Stepwise changes to a nanobody modelled against a YCII-related domain-containing protein

Target, a YCII-related domain-containing protein from Actinomycetes (possibly a single domain of it): MKYLVMVQGTQADYASQRGDATAQPPLWTEEEIQAMFAHMGAINDDLSESGELVDMNGLLEPAKARLVSRGADGEVVITDGPYGETKEVMAGYWVVDCASLDRVTEIAARVTACPVPKGAPEYPVVIRPIGDGGGDV

Starting nanobody, numbered sequentially rather than by an antibody scheme: QVQLQESGGGLVQPGGSLRLSCIASGRTDGIDTLGWFRQVPGKERTFVSGIYTESGSTYYVNSVKGRFTISRDRAKNTVYLQMNSLKPEDTAVYYCAARDYSKFRIYWGQGTQVTVSS

Predicted starting complex, target first:
Amino acid sequence: MKYLVMVQGTQADYASQRGDATAQPPLWTEEEIQAMFAHMGAINDDLSESGELVDMNGLLEPAKARLVSRGADGEVVITDGPYGETKEVMAGYWVVDCASLDRVTEIAARVTACPVPKGAPEYPVVIRPIGDGGGDV
Amino acid sequence: QVQLQESGGGLVQPGGSLRLSCIASGRTDGIDTLGWFRQVPGKERTFVSGIYTESGSTYYVNSVKGRFTISRDRAKNTVYLQMNSLKPEDTAVYYCAARDYSKFRIYWGQGTQVTVSS
């Protein structure tokens, strides 16, 4: 069965990781960035080797997001960069094909163990099962 | 996937200068940082300098500030490290690095030897 595993973050988190002039503590060092990438890379390699990895991506900062909606007159309304600095949004995801929710929970627990700077905000890793789109029974 | 090729290493006297180059080719979408690391035999790779691909902002480890300058030629997909006032402790293999945010990977070049003889 397939599952979506999501990590959360904010525009402020992205700024802190890259050391922008507006970044708030804790700022990430290059060593801390490398440790995070090594941890996540190891998870990805293990899931690839086991055949459980279907897809994985880190997402660009929320400031690059675009909302598309309909206005009251039915016209298309486009809003660029709609999120405030502290709005939690999806920062990255995996799609995994696993035998059980217990197995996906083990993967998510390993994701939560990612090394971060002292005082960094922490968000739950979210697991959502993916339904069969093909109508199989 | 991005491919990195370094050049410009060599033997230089203390106080001398070298310019390292790194050509990035292949798939570069998702690369948010280009930079340089160095490694002394028997030790871990350590950060030297980086440049953010979008903003062009540069940053350095304290031991090289004022002596080393990172720069980028976007048209040539090339990052440079100008190394001035070289010291024997700068002797290392220098690696070009590209950080791929979309895959949580750091890609490495093959390295170029810099030797500062006393």

Nothing here has been measured, and all structures and effects on binding are computed predictions.

Design 1. In a word, the prediction for D100Y/K103Y, both in CDR3, is worse. Binder K103 hydrogen bonds to target N57 and the backbone of M56, whereas the tyrosine only grazes these strand residues. Binder position 100 stays at the margin of target F37, and binder Y101 loses contact with target G58 and L59. The lost hydrogen bonds are a plausible cost. The starting sequence remains the current lead.

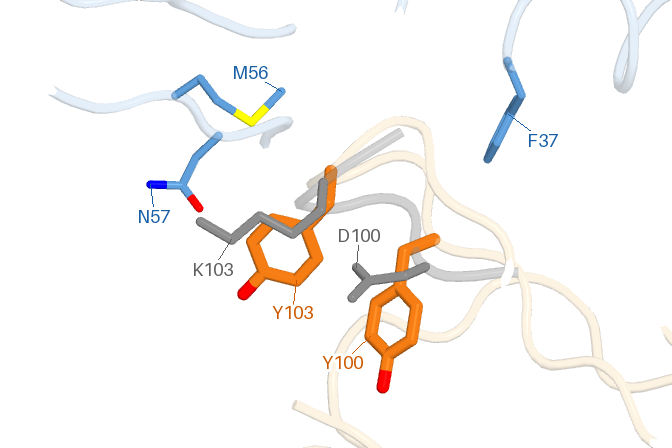
K103Y and D100Y near target F37, M56 and N57, with old side chains in gray, new ones in orange and target residues in blue. Each close-up shows one of several predicted models, with close polar atoms joined by dashes; the text counts only contacts that most of the models share.

Design 2. With Y52D/R99L, the binder is expected to hold the target far less tightly. In the current lead, Y52 of CDR2 lies against target R18 and hydrogen bonds to its backbone, while R99 of CDR3 forms a salt bridge with target E30 and rests on I33 and F37. Leucine cannot replace that charge, but the variant has no reliable pose from which to assign the loss.

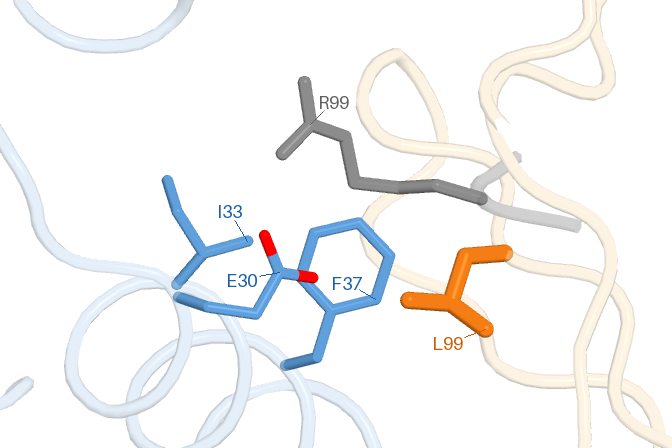
R99L with target E30, I33 and F37.

Design 3. Here R99A/F104W is examined, and predicted binding is diminished. Alanine removes the arginine that pairs with target E30. Tryptophan enlarges a CDR3 ring that sits among target F37, M40, M56 and G58. The variant cannot be placed with confidence, and the effects of the two changes cannot be separated.

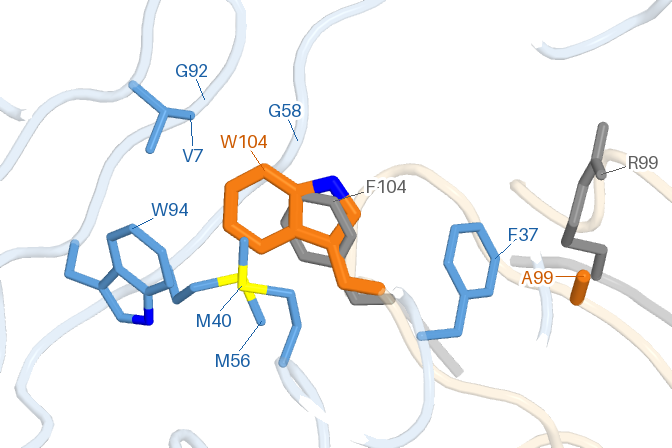
F104W and R99A, shown with target V7, F37, M40, M56, G58, G92 and W94.

Design 4. The computed affinity of Y52N/S102T probably sinks below that of the current lead. Asparagine removes the ring lying on target R18. Threonine adds a branched side chain in CDR3, where binder S102 makes a backbone-to-backbone hydrogen bond with target G58. Either could be unfavorable, as the new pose is uncertain.

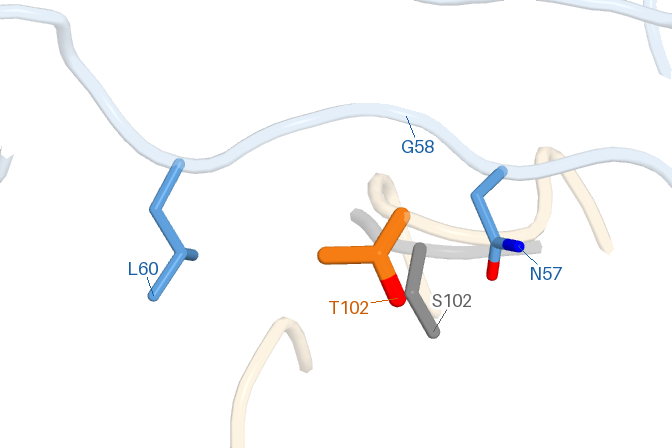
S102T with target N57, G58 and L60.

Design 5. The predicted affinity of Y101W/F104W is classed as improved. Binder Y101 lies along target G58, L59 and L60, whereas W101 reaches the helical residues Y14, Q17, I33 and F37 and hydrogen bonds to the L59 backbone. Binder W104 keeps the phenylalanine's contacts and adds target V7, N57, G92 and W94, although binder K103 no longer rests on target M56. The larger rings appear to fill this mostly hydrophobic surface more completely. Since F104W also occurs in design 3, the loss there probably stems from R99A. This design becomes the current lead.

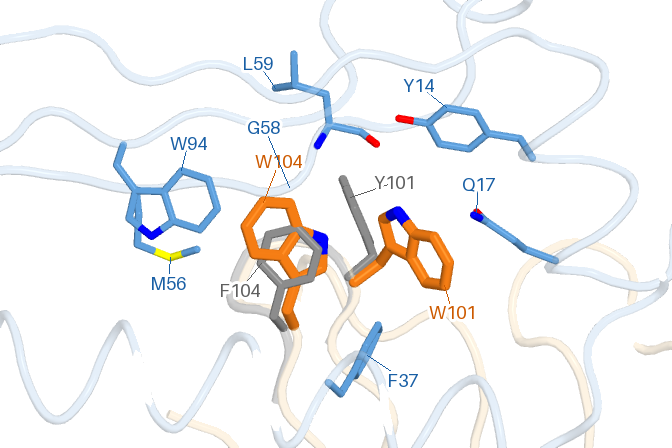
F104W and Y101W with target Y14, Q17, F37, M56, G58, L59 and W94.

Design 6. The one-word forecast for Y59W/R99T is worse. At binder position 59 in CDR2, tryptophan keeps the tyrosine's hydrogen bond and packing with target E30. Binder T99 still touches target F37 but gives up I33 and the salt bridge to E30. That loss seems to outweigh the contacts binder W101 gains with target R18 and M36.

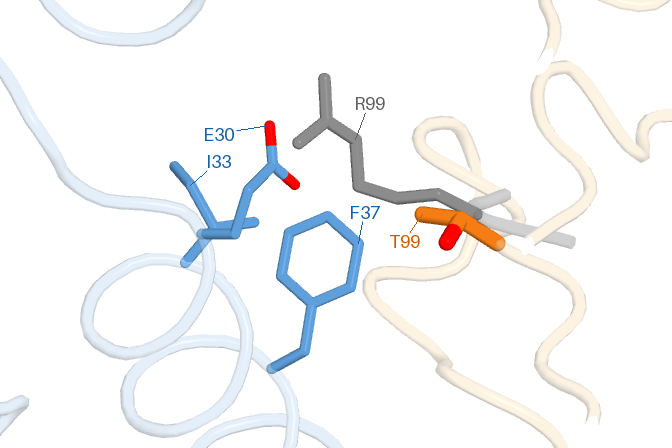
R99T with target E30, I33 and F37.

Design 7. Following E54R/W104T, the binder is predicted to bind much less tightly. Binder E54 in CDR2 pairs with target K64, and arginine reverses its charge. Threonine replaces the large ring at binder position 104 with a small polar group. No dependable pose emerges, but both charge repulsion and an unfilled pocket are plausible.

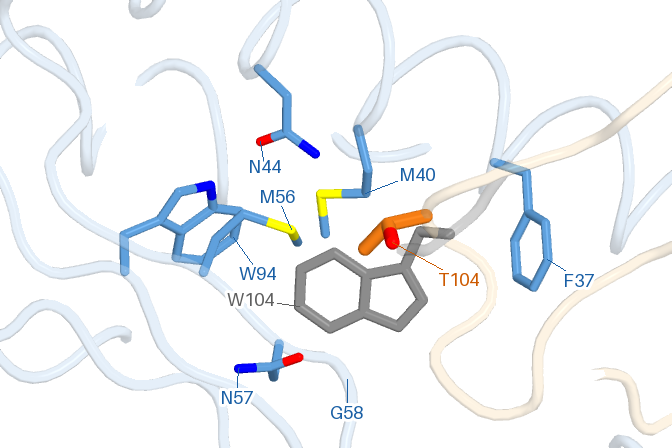
W104T, overlaid on the earlier design's pose, with target F37, M40, N44, M56, N57, G58 and W94.

Design 8. The pair W104I/R105Y greatly diminishes modelled binding. Isoleucine is hydrophobic but much smaller than tryptophan, and tyrosine cannot form the salt bridge that binder R105, in CDR3, makes with target D45. With the pose unresolved, either loss may be responsible.

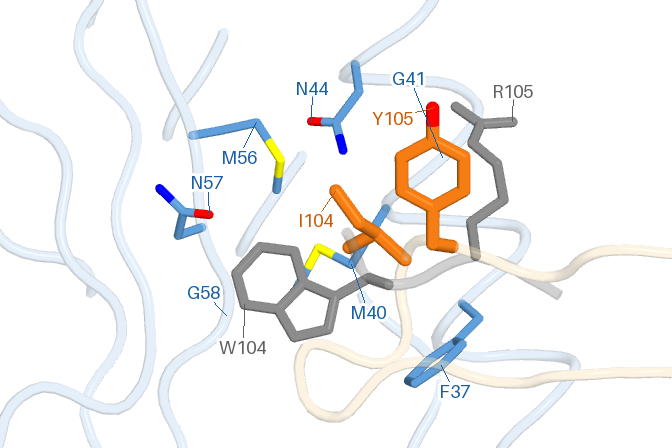
W104I and R105Y, overlaid on the earlier design's pose, with target F37, M40, G41, N44, M56, N57 and G58.

Design 9. The affinity of K103G/W104M is predicted to fall far below that of the current lead. Glycine removes the lysine side chain that reaches target M56 and N57, and flexible methionine lacks the broad face of tryptophan. The pose is again uncertain. Designs 7 to 9 together suggest that binder position 104 needs a large ring, although each carries a second change.

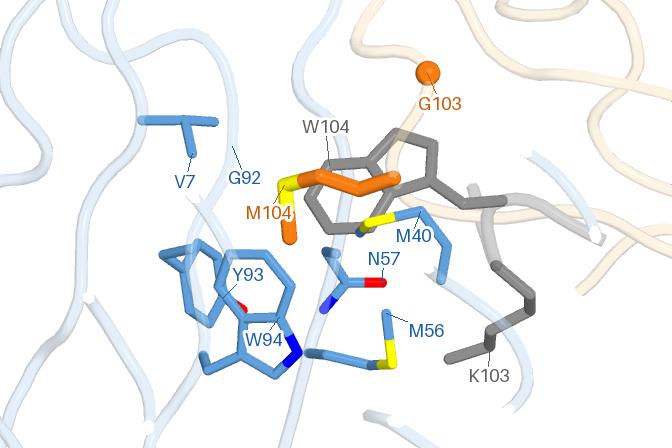
W104M and K103G with target V7, M40, M56, N57, G92, Y93 and W94.

Design 10. For D32L/S102P, predicted affinity is compromised. In CDR1, binder D32 only brushes target R18, while the leucine settles against target L60. Binder P102 preserves the backbone hydrogen bond to target G58, but binder W104 loses touch with target V7. Proline may shift the loop, though these small differences do not clearly explain the result.

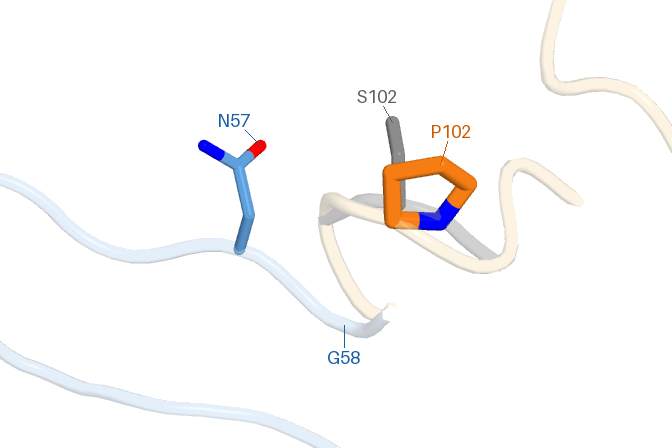
S102P with target N57 and G58.

Design 11. Summed up in a word, the prediction for Y52H/E54D is better. Binder H52 keeps the hydrogen bond to the backbone of target R18 and also packs against that residue, which the tyrosine no longer does in the current lead. Binder D54 retains the salt bridge to target K64 and adds one to R18, despite lying near the like-charged E61. The shorter acid appears well placed between these basic residues. Both changes enter the current lead.

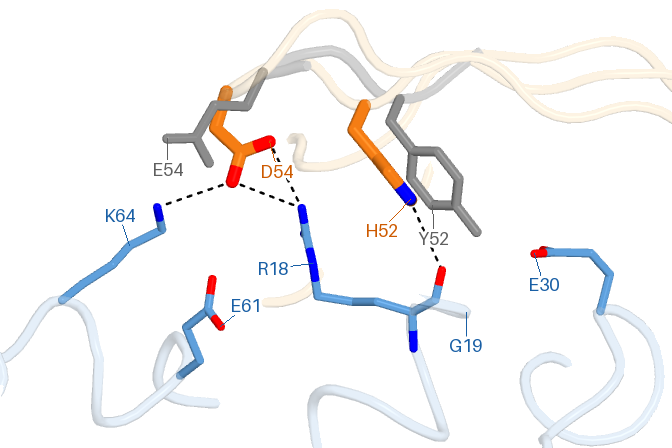
E54D and Y52H with target R18, G19, E30, E61 and K64.

Design 12. With W101F/S102G, much weaker binding is expected. Binder F101 keeps target Y14 and F37 but loses Q17, I33 and L60, and it has no ring NH to donate to the L59 backbone. Binder G102 retains the backbone bond to target G58. The contacts point to the smaller ring, although glycine may also loosen the loop.

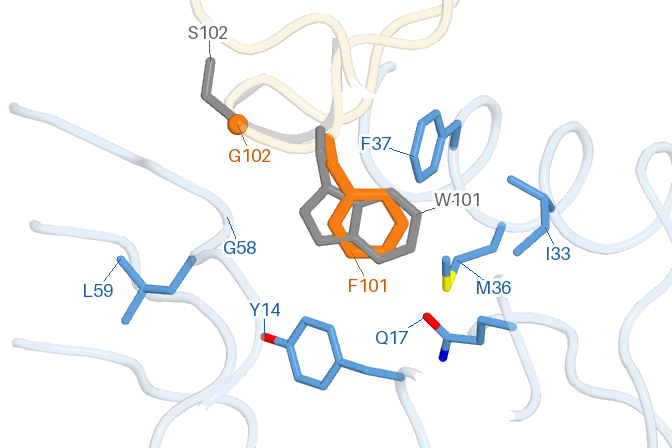
W101F and S102G with target Y14, Q17, I33, M36, F37, G58 and L59.

Design 13. When R99N/R105H is examined, computed binding is sharply reduced. Binder N99 offers target E30 a hydrogen bond in place of a salt bridge and no longer covers I33 or F37. Binder H105 loses target D45 and only skims F37, and binder Y59 comes away from target E30. These polar replacements apparently lack the reach and charge of arginine.

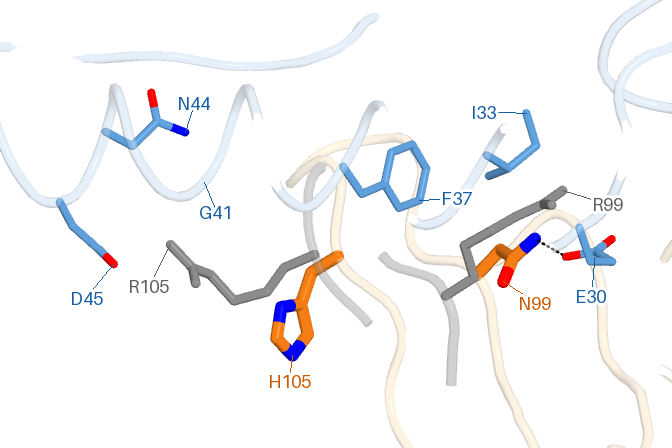
R99N and R105H with target E30, I33, F37, G41, N44 and D45.

Design 14. The modelled affinity of R99E/R105W probably lies far beneath that of the current lead. Binder E99 puts a negative charge beside target E30, and binder W105 trades the D45 salt bridge for glancing contact with target F37 and G41. The effect seems to spread along CDR3, as W101 loses target Y14 and its bond to L59, and W104 loses target N57.

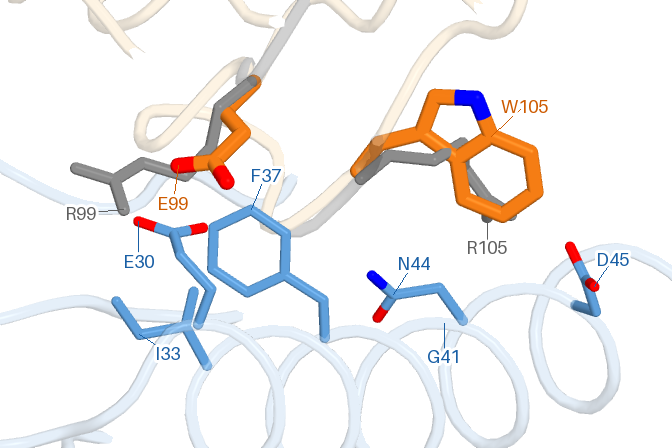
R99E and R105W with target E30, I33, F37, G41, N44 and D45.

Design 15. S55D/I106S falls in the improved class for predicted affinity. In CDR2, S55 scarcely reaches target R18, whereas D55 forms a salt bridge with it. In CDR3, S106 exchanges the isoleucine's packing on target Q34 and F37 for a hydrogen bond to Q34. These polar gains appear to offset the loss of binder H52's bond to the target R18 backbone and of binder W104's contact with target N57. The design becomes the current lead.

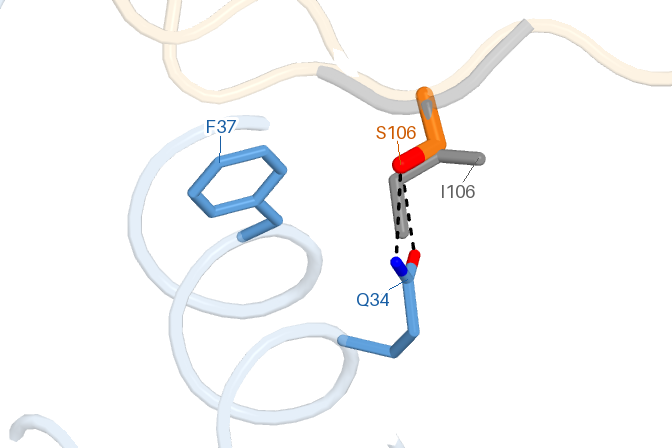
I106S with target Q34 and F37.

Design 16. For T33I/Y59K, the predicted verdict is better. Binder position 33 in CDR1 goes from no consistent contact to a slight touch on target E30. Binder K59 replaces the tyrosine's hydrogen bond and packing on that glutamate with a salt bridge. The added charge pairing is the likelier cause, though neither change is tested alone. Both are retained.

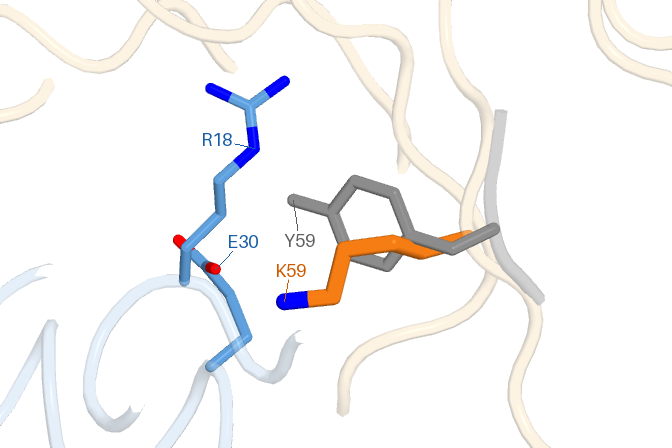
Y59K with target R18 and E30.

Design 16 is the best overall, with a confidently modelled interface and predicted binding far better than at the start. It carries T33I/Y52H/E54D/S55D/Y59K/Y101W/F104W/I106S.

Final nanobody: QVQLQESGGGLVQPGGSLRLSCIASGRTDGIDILGWFRQVPGKERTFVSGIHTDDGSTKYVNSVKGRFTISRDRAKNTVYLQMNSLKPEDTAVYYCAARDWSKWRSYWGQGTQVTVSS

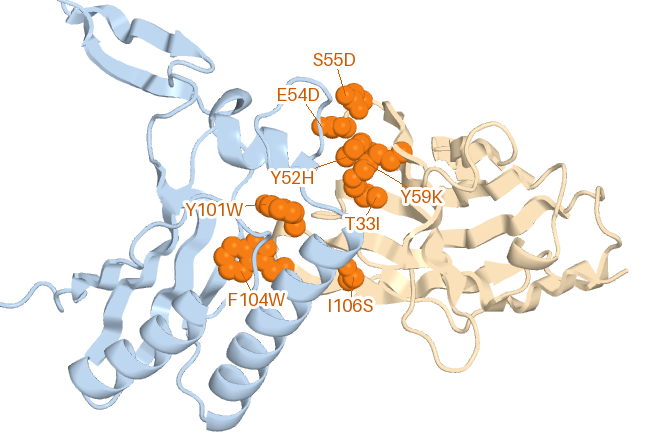
The final complex, with the target in pale blue, the binder in pale orange and side chains that differ from the start as orange spheres.

The predictions favor a CDR3 anchored by two tryptophans. Binder W101 lies among target Y14, Q17, I33, M36 and F37 and bonds to the L59 backbone, while binder W104 fills the space between target F37 and M40 and the strand residues V7, M56, G58, G92 and W94. Between them, binder S102 and K103 hydrogen bond to target G58 and N57.

Around this core, the predictions favor complementary charge: binder R99 and K59 for target E30, binder R105 for target D45, and binder D54 and D55 for target R18, with D54 also reaching K64. Binder H52 against target R18 and a small polar side chain at binder position 106, facing target Q34, fit the same interface. They disfavor smaller side chains in place of either tryptophan, removal of either CDR3 arginine, replacement of binder S102 or K103, and charge reversal at binder positions 54 or 99. Because every design pairs two changes, these preferences for single positions remain inferences.